Q: The target is a bacterial protein containing an integrase catalytic domain: MLGNLCIERANQVWQIDITYIPMKKGFMYLTAIIDVYSRFIVGWGLSNTLSAASVHQVVDRAIEVYGKPEIINSDQGSQFTCAAWLEKMRNYSIKVSMDGKGRATDNAYIERFWRTVKRDYVYLFPPINGWELEKGLDRFIKRYNFERSHQGINRQKPVDVYKARLKVAA

The starting binder is a nanobody, numbered sequentially rather than by an antibody scheme: QVQLQESGGGLVEAGGSLRLSCLGSGLVSVLNVMGWFRQAPGKEREFVASIRLADGSTNYADSVKGRFTISRDNAKNTVYLQMSSLKPEDTAVYYCAGRDEDMRLVWGQGTQVTVSS

Predicted starting complex, target first:
């Protein structure tokens, strides 16, 4: 349960969530994974459907590039409570944590990221289609990770906090 | 560097009209979208309207559709927000924003709009 856990290093806790992104023509689902300690976005992907396969691909790529977390936290959506998801996490030996007892703040980190993406990119000028959305998200998330300072991590960039705590976690 | 300066805010009666201006200076050619946000006391900054500088296409928040019009004058590096049928709920500090192709945002300092009943 995240409520009693001290989060002190990168790759200790990841949060995963799915949001709805409106476009000029239709919408898409955006899956993203945030490293809670550093605010670094370790993975993301777009899909026009809410499928287990698309969510699993995002997780697989994130782990391939950044290694696995100790804990992955999600809401209680069907994508994160189904047997296929729990089996995948068991196969990776990743502990599952879920927002389950009315604690609105358990997903606060990924929800703050959603507000940033929507306010600073999507709502300012919605992309025309999924191709434009994917290209815009690639630029936005690279800037978020590598260039943007965040007050919640002492005005540091996510990449710098992510890299610094990997050295300490040995 | 790009700098944005808002003007045209003030006190206006409910049902009235006001035009805000956002003047860009410096390396304004890097911007591809400009727009307006607003922030009422104790609330988060919210999107109002935007315009793509290359083709003039626009986007509006649902709360202002039909009442507000965003436009541009590229020769003057200026974007306008024509506000009409103003309501007390439109009272806020209005901020101009610009975005470049690398998704960098630039903000103005804001201009106060107050709508009296």
């Amino acid at each position: 349960m995240l409520g009693n856990l001290c989060i002190e290093r990168a790759n200790q806790v990841w949060q995963i969530d799915i949001t709805y992104i409106p476009m000029k023509k239709g919408f898409m689902y955006l899956t993203a994974i945030i490293d809670v300690y550093s605010r670094f976005i370790v993975g993301w992907g777009l899909s026009n459907t809410l499928s287990a396969a698309s969510v699993h691909q995002v997780v697989d790529r994130a782990i391939e590039v950044y290694g696995k977390p100790e804990i992955i936290n999600s809401d209680q959506g069907s994508q994160f409570t189904c047997a296929a998801w729990l089996e995948k996490m068991r196969n990776y030996s990743i502990k599952v944590s879920m927002d389950g007892k009315g604690r609105a703040t358990d997903n606060a980190y990924i929800e703050r990221f959603w507000r940033t993406v929507k306010r600073d990119y999507v709502y300012l000028f919605p992309p025309i289609n999924g191709w434009e959305l994917e290209k815009g998200l690639d630029r936005f998330i690279k800037r978020y990770n590598f260039e943007r300072s965040h007050q919640g991590i002492n005005r540091q960039k996510p990449v710098d906090v992510y890299k610094a705590r990997l050295k300490v976690a040995a | 560097q790009v700098q944005l300066q808002e003007s045209g805010g003030g006190l206006v009666e409910a049902g009235g009209s006001l035009r805000l201006s956002c003047l860009g200076s410096g390396l304004v050619s890097v911007l591809n979208v400009m727009g307006w946000f607003r922030q009422a006391p104790g609330k988060e900054r919210e999107f109002v309207a935007s315009i793509r500088l290359a083709d003039g296409s626009t986007n509006y928040a649902d709360s202002v559709k039909g009442r507000f019009t965003i436009s541009r004058d590229n020769a003057k590096n200026t974007v306008y927000l024509q506000m009409s049928s103003l309501k007390p709920e439109d009272t806020a500090v209005y901020y101009c924003a610009g975005r470049d192709e690398d998704m960098r945002l630039v903000w103005g300092q804001g201009t106060q709009v107050t709508v009296s009943s």

How does it sit?

A: All structures and binding effects here are computed estimates, not measurements. The nanobody covers a largely helical patch and an adjoining loop. Its V33, F37, F47, S50 and R99 surround target L124, while CDR2 lies along target F125 and P126. CDR3 reaches target D120, Y121, F140 and R143. This design is the first incumbent, the best so far.

Q: Binder M34, in CDR1, has no steady target contact. Would M to R at position 34 be an upgrade?

A: No, a predicted downgrade, and the variant has no reliable placement. Contacts don't explain this, but the position usually faces a nanobody's core, where a charge could disturb the fold.

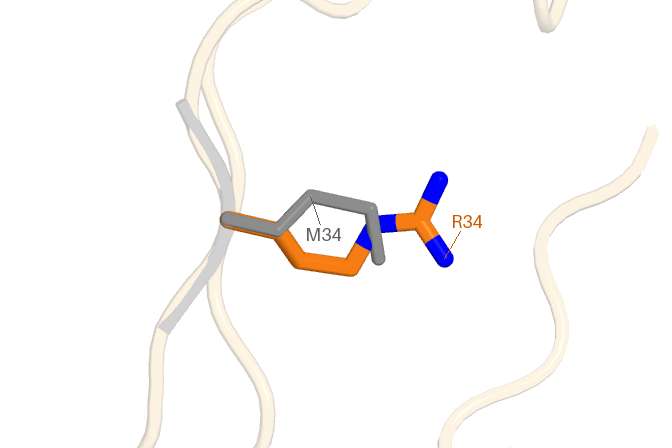
M to R at position 34, with no target residue near enough to draw; close-ups show old side chains gray, new ones orange and target residues blue. The close-ups each come from a single predicted structure, whose polar contacts are dashed; only those that persist from model to model count as bonds in the text.

Q: In CDR3, R104 rests against the like-charged target R143 and forms a salt bridge with E147. How does R to W at position 104 affect affinity?

A: Predicted affinity decreases, and the docking becomes uncertain. Tryptophan removes the repulsion, but its bulk or the loss of the salt bridge may cost more.

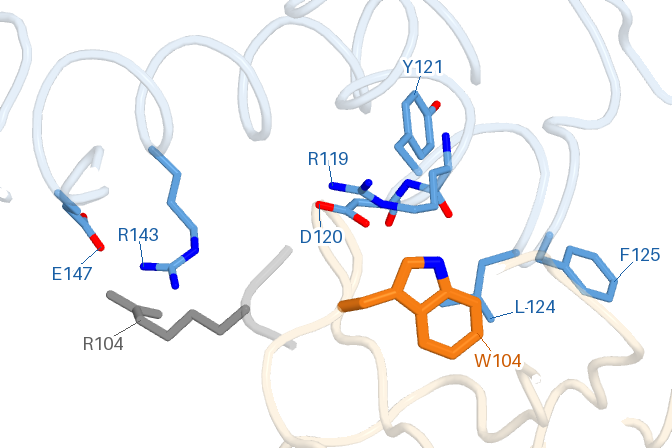
R to W at position 104, with target residues including R143 and E147.

Q: Also in CDR3, M103 nestles against target Y121, G136 and F140. Should I expect M to R at position 103 to boost binding?

A: No, expect a decline, with no clear binding arrangement. Arginine probably suits this largely nonpolar site poorly, especially with target arginines nearby.

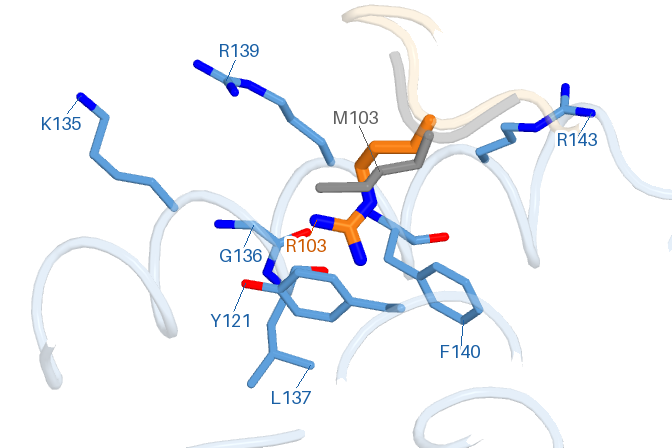
R replacing M at position 103, near target Y121, G136 and F140.

Q: G35, in CDR1, only grazes target L124. Does G to V at position 35 favour binding?

A: The prediction disfavours it and settles on no pose. A branched side chain may crowd L124 or the binder's own residues.

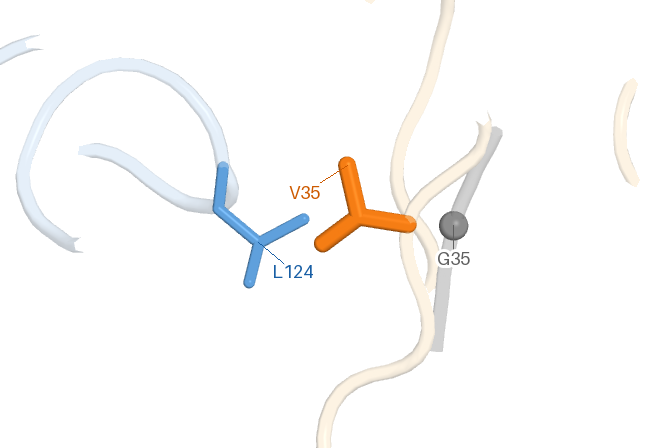
G to V at position 35, beside target L124.

Q: N59, in CDR2, touches target P126, and M103 sits against Y121, G136 and F140. Which way would N to M at position 59 with M to K at position 103 move binding?

A: Downward in the prediction, leaving the complex ill-defined. Another positive charge at 103 is a plausible cause, though the two effects can't be separated.

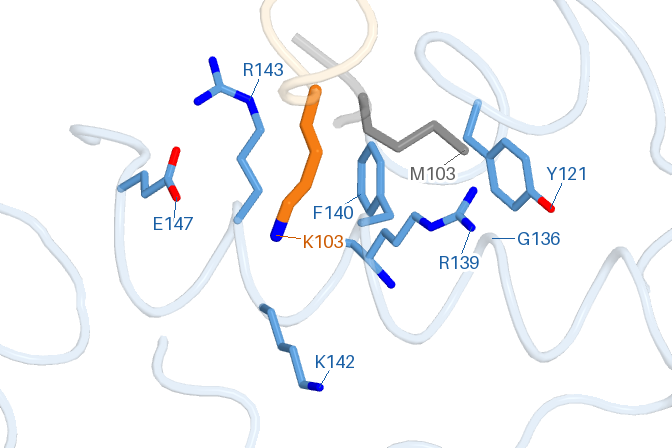
M to K at position 103, near target Y121, F140 and R143.

Q: S57, in CDR2, touches target F125, and D102, in CDR3, brushes R143. Would S to G at position 57 with D to L at position 102 be an upgrade?

A: No, a modelled downgrade, without a dependable pose. Glycine may loosen CDR2, and leucine removes a negative charge near target arginines. Either could be responsible.

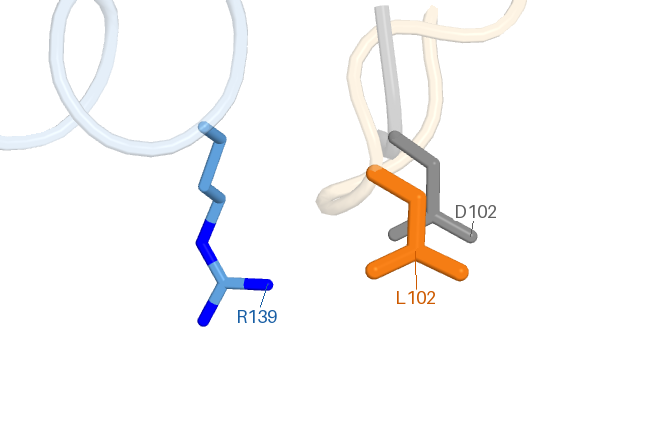
D to L at position 102, with target R139.

Q: S50, in CDR2, touches target L124 and hydrogen-bonds to its backbone, while R104 pairs with E147. Evaluate S to H at position 50 with R to K at position 104.

A: Computed affinity decreases, and the placement is doubtful. Histidine may not fit where serine meets the target backbone, and lysine keeps arginine's charge but not its reach. Neither is tested alone.

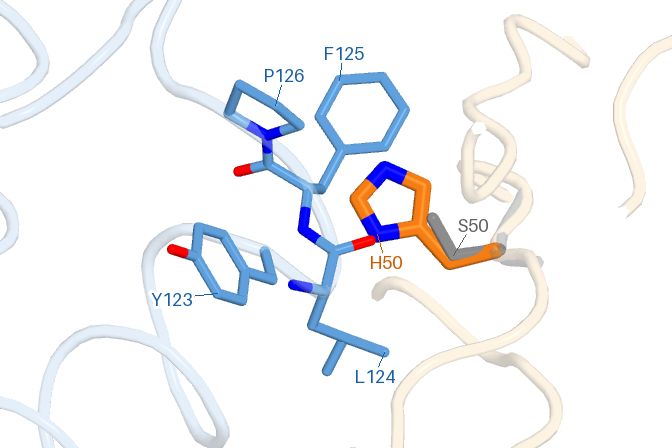
S to H at position 50, near target Y123, L124 and F125.

Q: S50 and CDR3's R99 both touch target L124, and R99 hydrogen-bonds to the Y121 backbone. Should S to W at position 50 with R to F at position 99 boost binding?

A: No, a decline is expected, and no convincing complex emerges. Two new rings might overfill the space around L124, though one alone could be at fault.

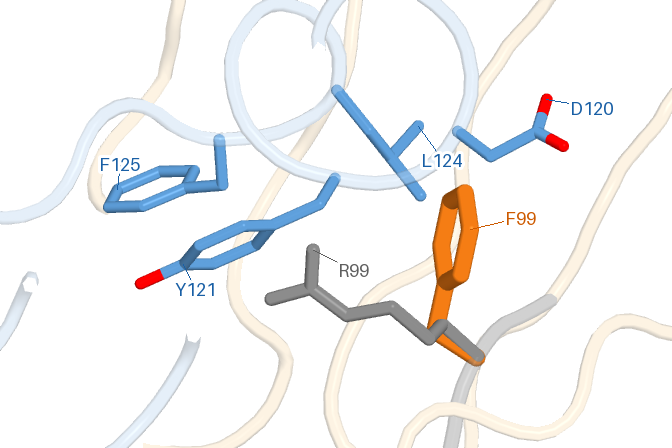
R to F at position 99, near target Y121, L124 and F125.

Q: Does M to S at position 103, the residue against target Y121, G136 and F140, favour binding?

A: It is predicted to disfavour it, with the pose unresolved. Serine is short and uncharged, so together with arginine and lysine it suggests that this site needs nonpolar bulk.

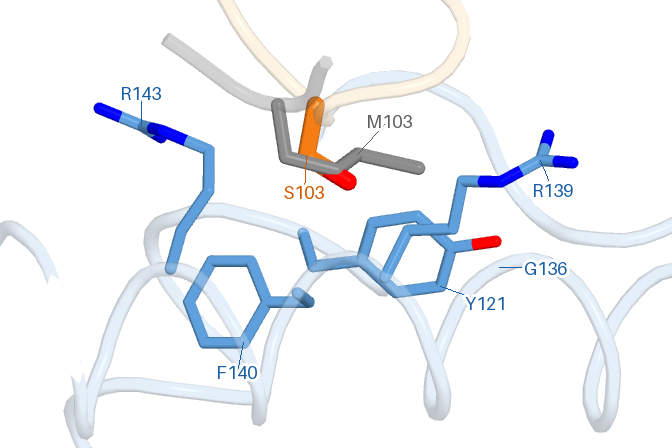
M to S at position 103, with target Y121, G136 and F140.

Q: E101, in CDR3, just reaches target R139. In what direction would E to R at position 101 move binding?

A: Predicted binding stays about put, so the incumbent remains. The backbone of R101 hydrogen-bonds to target R139, and that of D102 to R143. Such bonds need no particular side chain, which may explain why reversing the charge matters little.

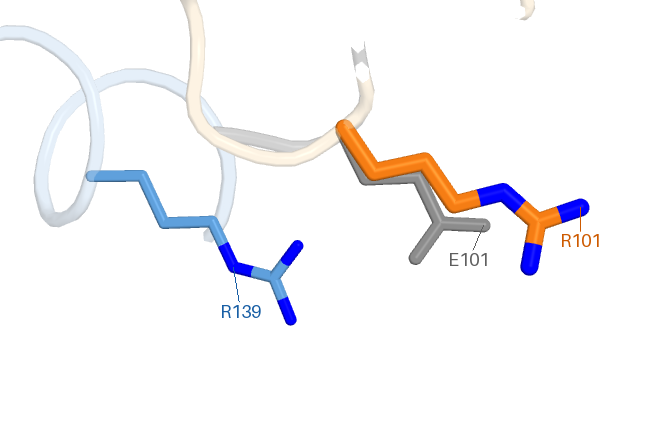
E to R at position 101, beside target R139.

Q: R99 contacts target L124 and the Y121 backbone, and D102 skims R143. Would R to Y at position 99 with D to E at position 102 be an upgrade?

A: No, a computed downgrade, with no trustworthy docking. An aromatic ring may fit badly at 99, but the longer acid at 102 could also matter.

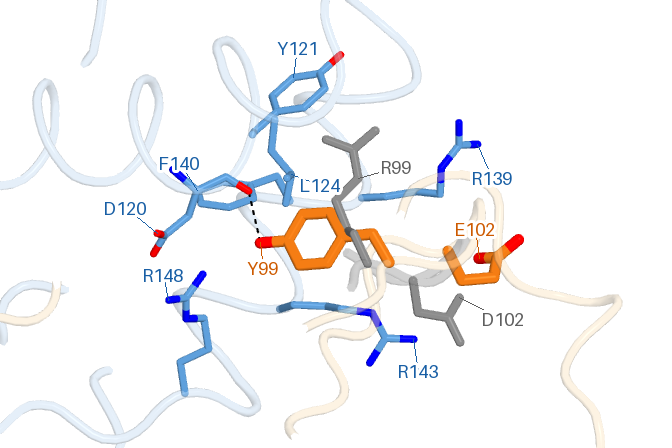
R to Y at position 99 and D to E at position 102, with target residues including Y121, L124 and R143.

Q: R52, in CDR2, lies against target F125 and forms a salt bridge with E132. What does R to D at position 52 do to affinity?

A: Predicted affinity decreases, and the orientation becomes unclear. Aspartate probably repels E132 and is too short to cover F125.

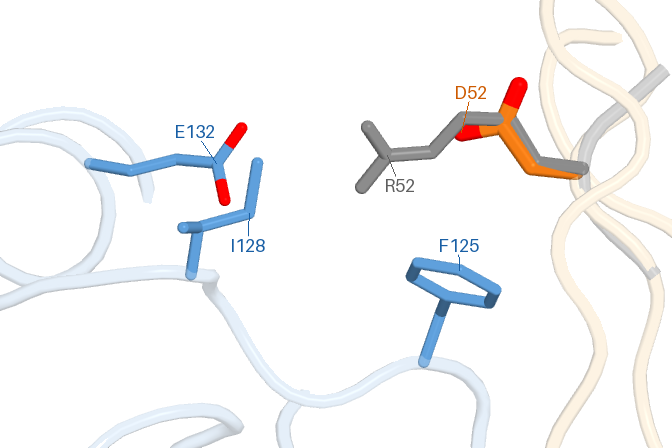
R to D at position 52, near target F125, I128 and E132.

Q: In CDR1, N32 has no lasting contact, and V33 touches target L124 and F125. Should I expect N to L at position 32 with V to A at position 33 to boost binding?

A: Yes, a boost is predicted, and this variant becomes the incumbent. L32 and A33 both meet target F125. Binder S50 and R52 gain hydrogen bonds to the Y123 and P126 backbones, and R52 reaches I128. Meanwhile F37 and F47 lose L124, and R99 trades the Y121 backbone for that of D120. Leucine may cover the F125 ring while alanine makes room, but the credit belongs to the pair.

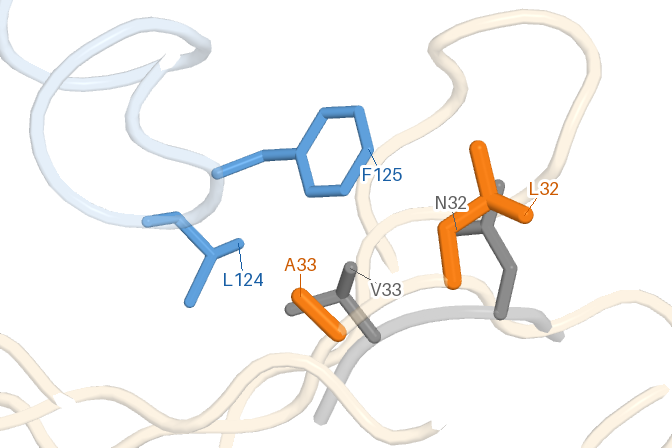
N to L at position 32 and V to A at position 33, with target L124 and F125.

Q: D55, in CDR2, lightly touches target I128. Does D to W at position 55 favour binding?

A: The prediction strongly disfavours it and offers no firm pose. So slight a contact doesn't explain that; aspartate may help shape the CDR2 turn.

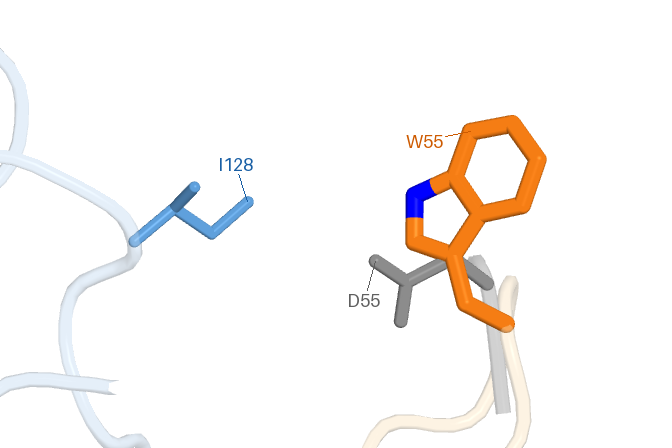
D to W at position 55, beside target I128.

Q: D102 now forms a salt bridge with target R139, and its backbone bonds to R143. R104 lies near both arginines, touching R143. Where would D to W at position 102 with R to Q at position 104 move binding?

A: Sharply downward in the prediction, with no credible placement. Any relief of repulsion at 104 may be outweighed by losing the salt bridge and adding bulk at 102, though each share is unknown.

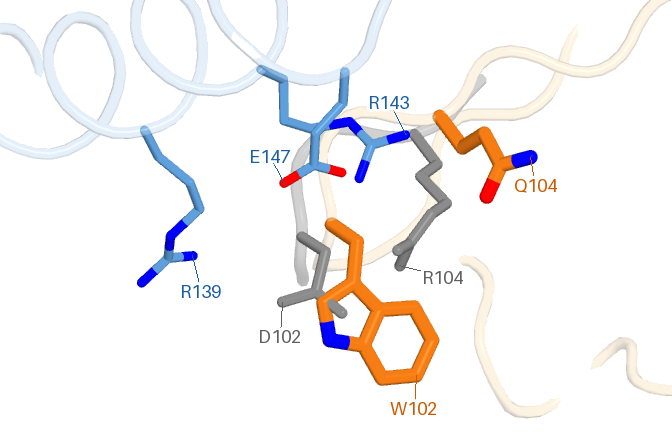
D to W at position 102 and R to Q at position 104, with target R139, R143 and E147.

Q: R99 touches target L124 and hydrogen-bonds to the D120 backbone. Would R to L at position 99 be an upgrade?

A: Yes, a large predicted upgrade, giving a new incumbent. L99 fits against target Y121, L124 and F125. Binder F37 regains L124 and M103 gains G136, while R52 loses I128. Leucine probably fills this hydrophobic spot without burying a charge. Phenylalanine and tyrosine may be too bulky, but they came with other substitutions and the original CDR1.

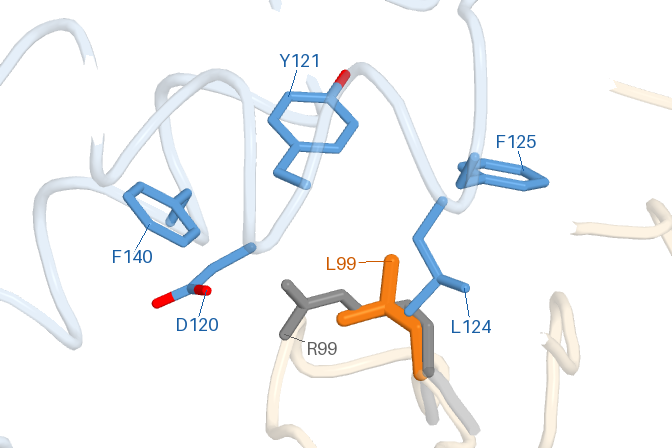
R to L at position 99, among target Y121, L124 and F125.

Q: S57 now hydrogen-bonds to target K24, and L105, in CDR3, rests on D120. Evaluate S to W at position 57 with L to H at position 105.

A: There is no discernible effect on predicted affinity, so neither is kept. W57 lies against target K24 and P126, and H105 touches D120 and bonds to its backbone. Binder R45 gains a backbone bond to R119, and R52 touches P126 and I128, but L99 loses Y121. The gains and losses may cancel.

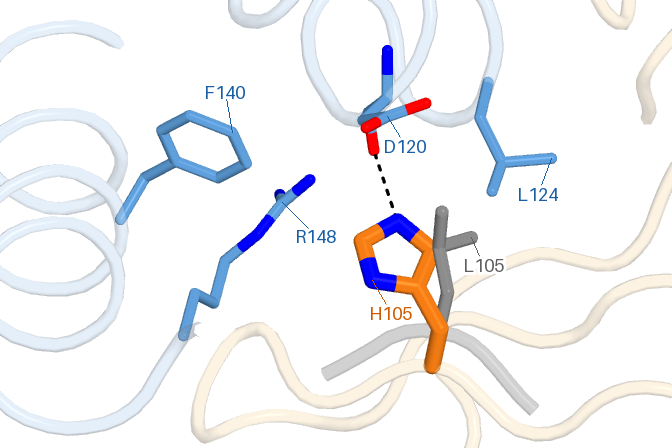
L to H at position 105, with target residues including D120 and L124.

Q: Which design is best overall?

A: The one carrying N to L at position 32, V to A at position 33 and R to L at position 99. It has a confidently modelled interface and is predicted to bind far better than the start: QVQLQESGGGLVEAGGSLRLSCLGSGLVSVLLAMGWFRQAPGKEREFVASIRLADGSTNYADSVKGRFTISRDNAKNTVYLQMSSLKPEDTAVYYCAGLDEDMRLVWGQGTQVTVSS

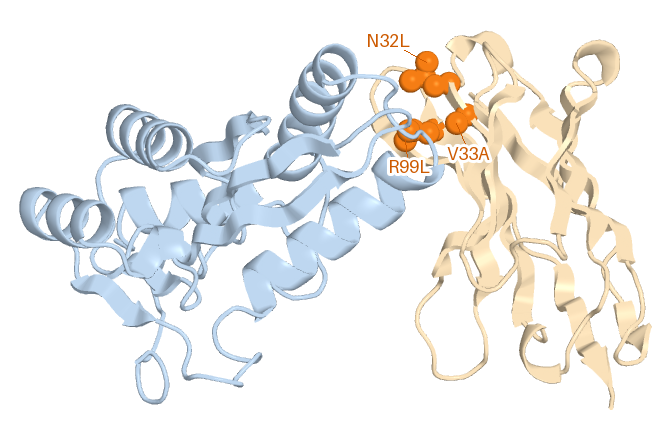
The final complex, with the target pale blue, the binder pale orange and the substituted side chains as orange spheres.

Q: What does this target want from a binder?

A: The predictions favour nonpolar side chains fitted around target Y121, L124 and F125. That means leucine at binder position 99 and the pairing of L32 with a small A33, supported by framework F37 and F47. They also favour methionine at 103, against target Y121 and F140.

Around that centre, they favour keeping a small serine at 50 for bonds to the target backbone, and arginine at 52 opposite target E132. D102 and R104 seem worth retaining, though most evidence there comes from paired substitutions. Position 101 tolerates a charge reversal, and 57 and 105 tolerate ring side chains when changed together.

The predictions argue against a charged or small polar residue at 103, an acid at 52, arginine at 34, valine at 35, and tryptophan at 55 or 104. More tentatively, they discourage aromatic rings at 50 and 99.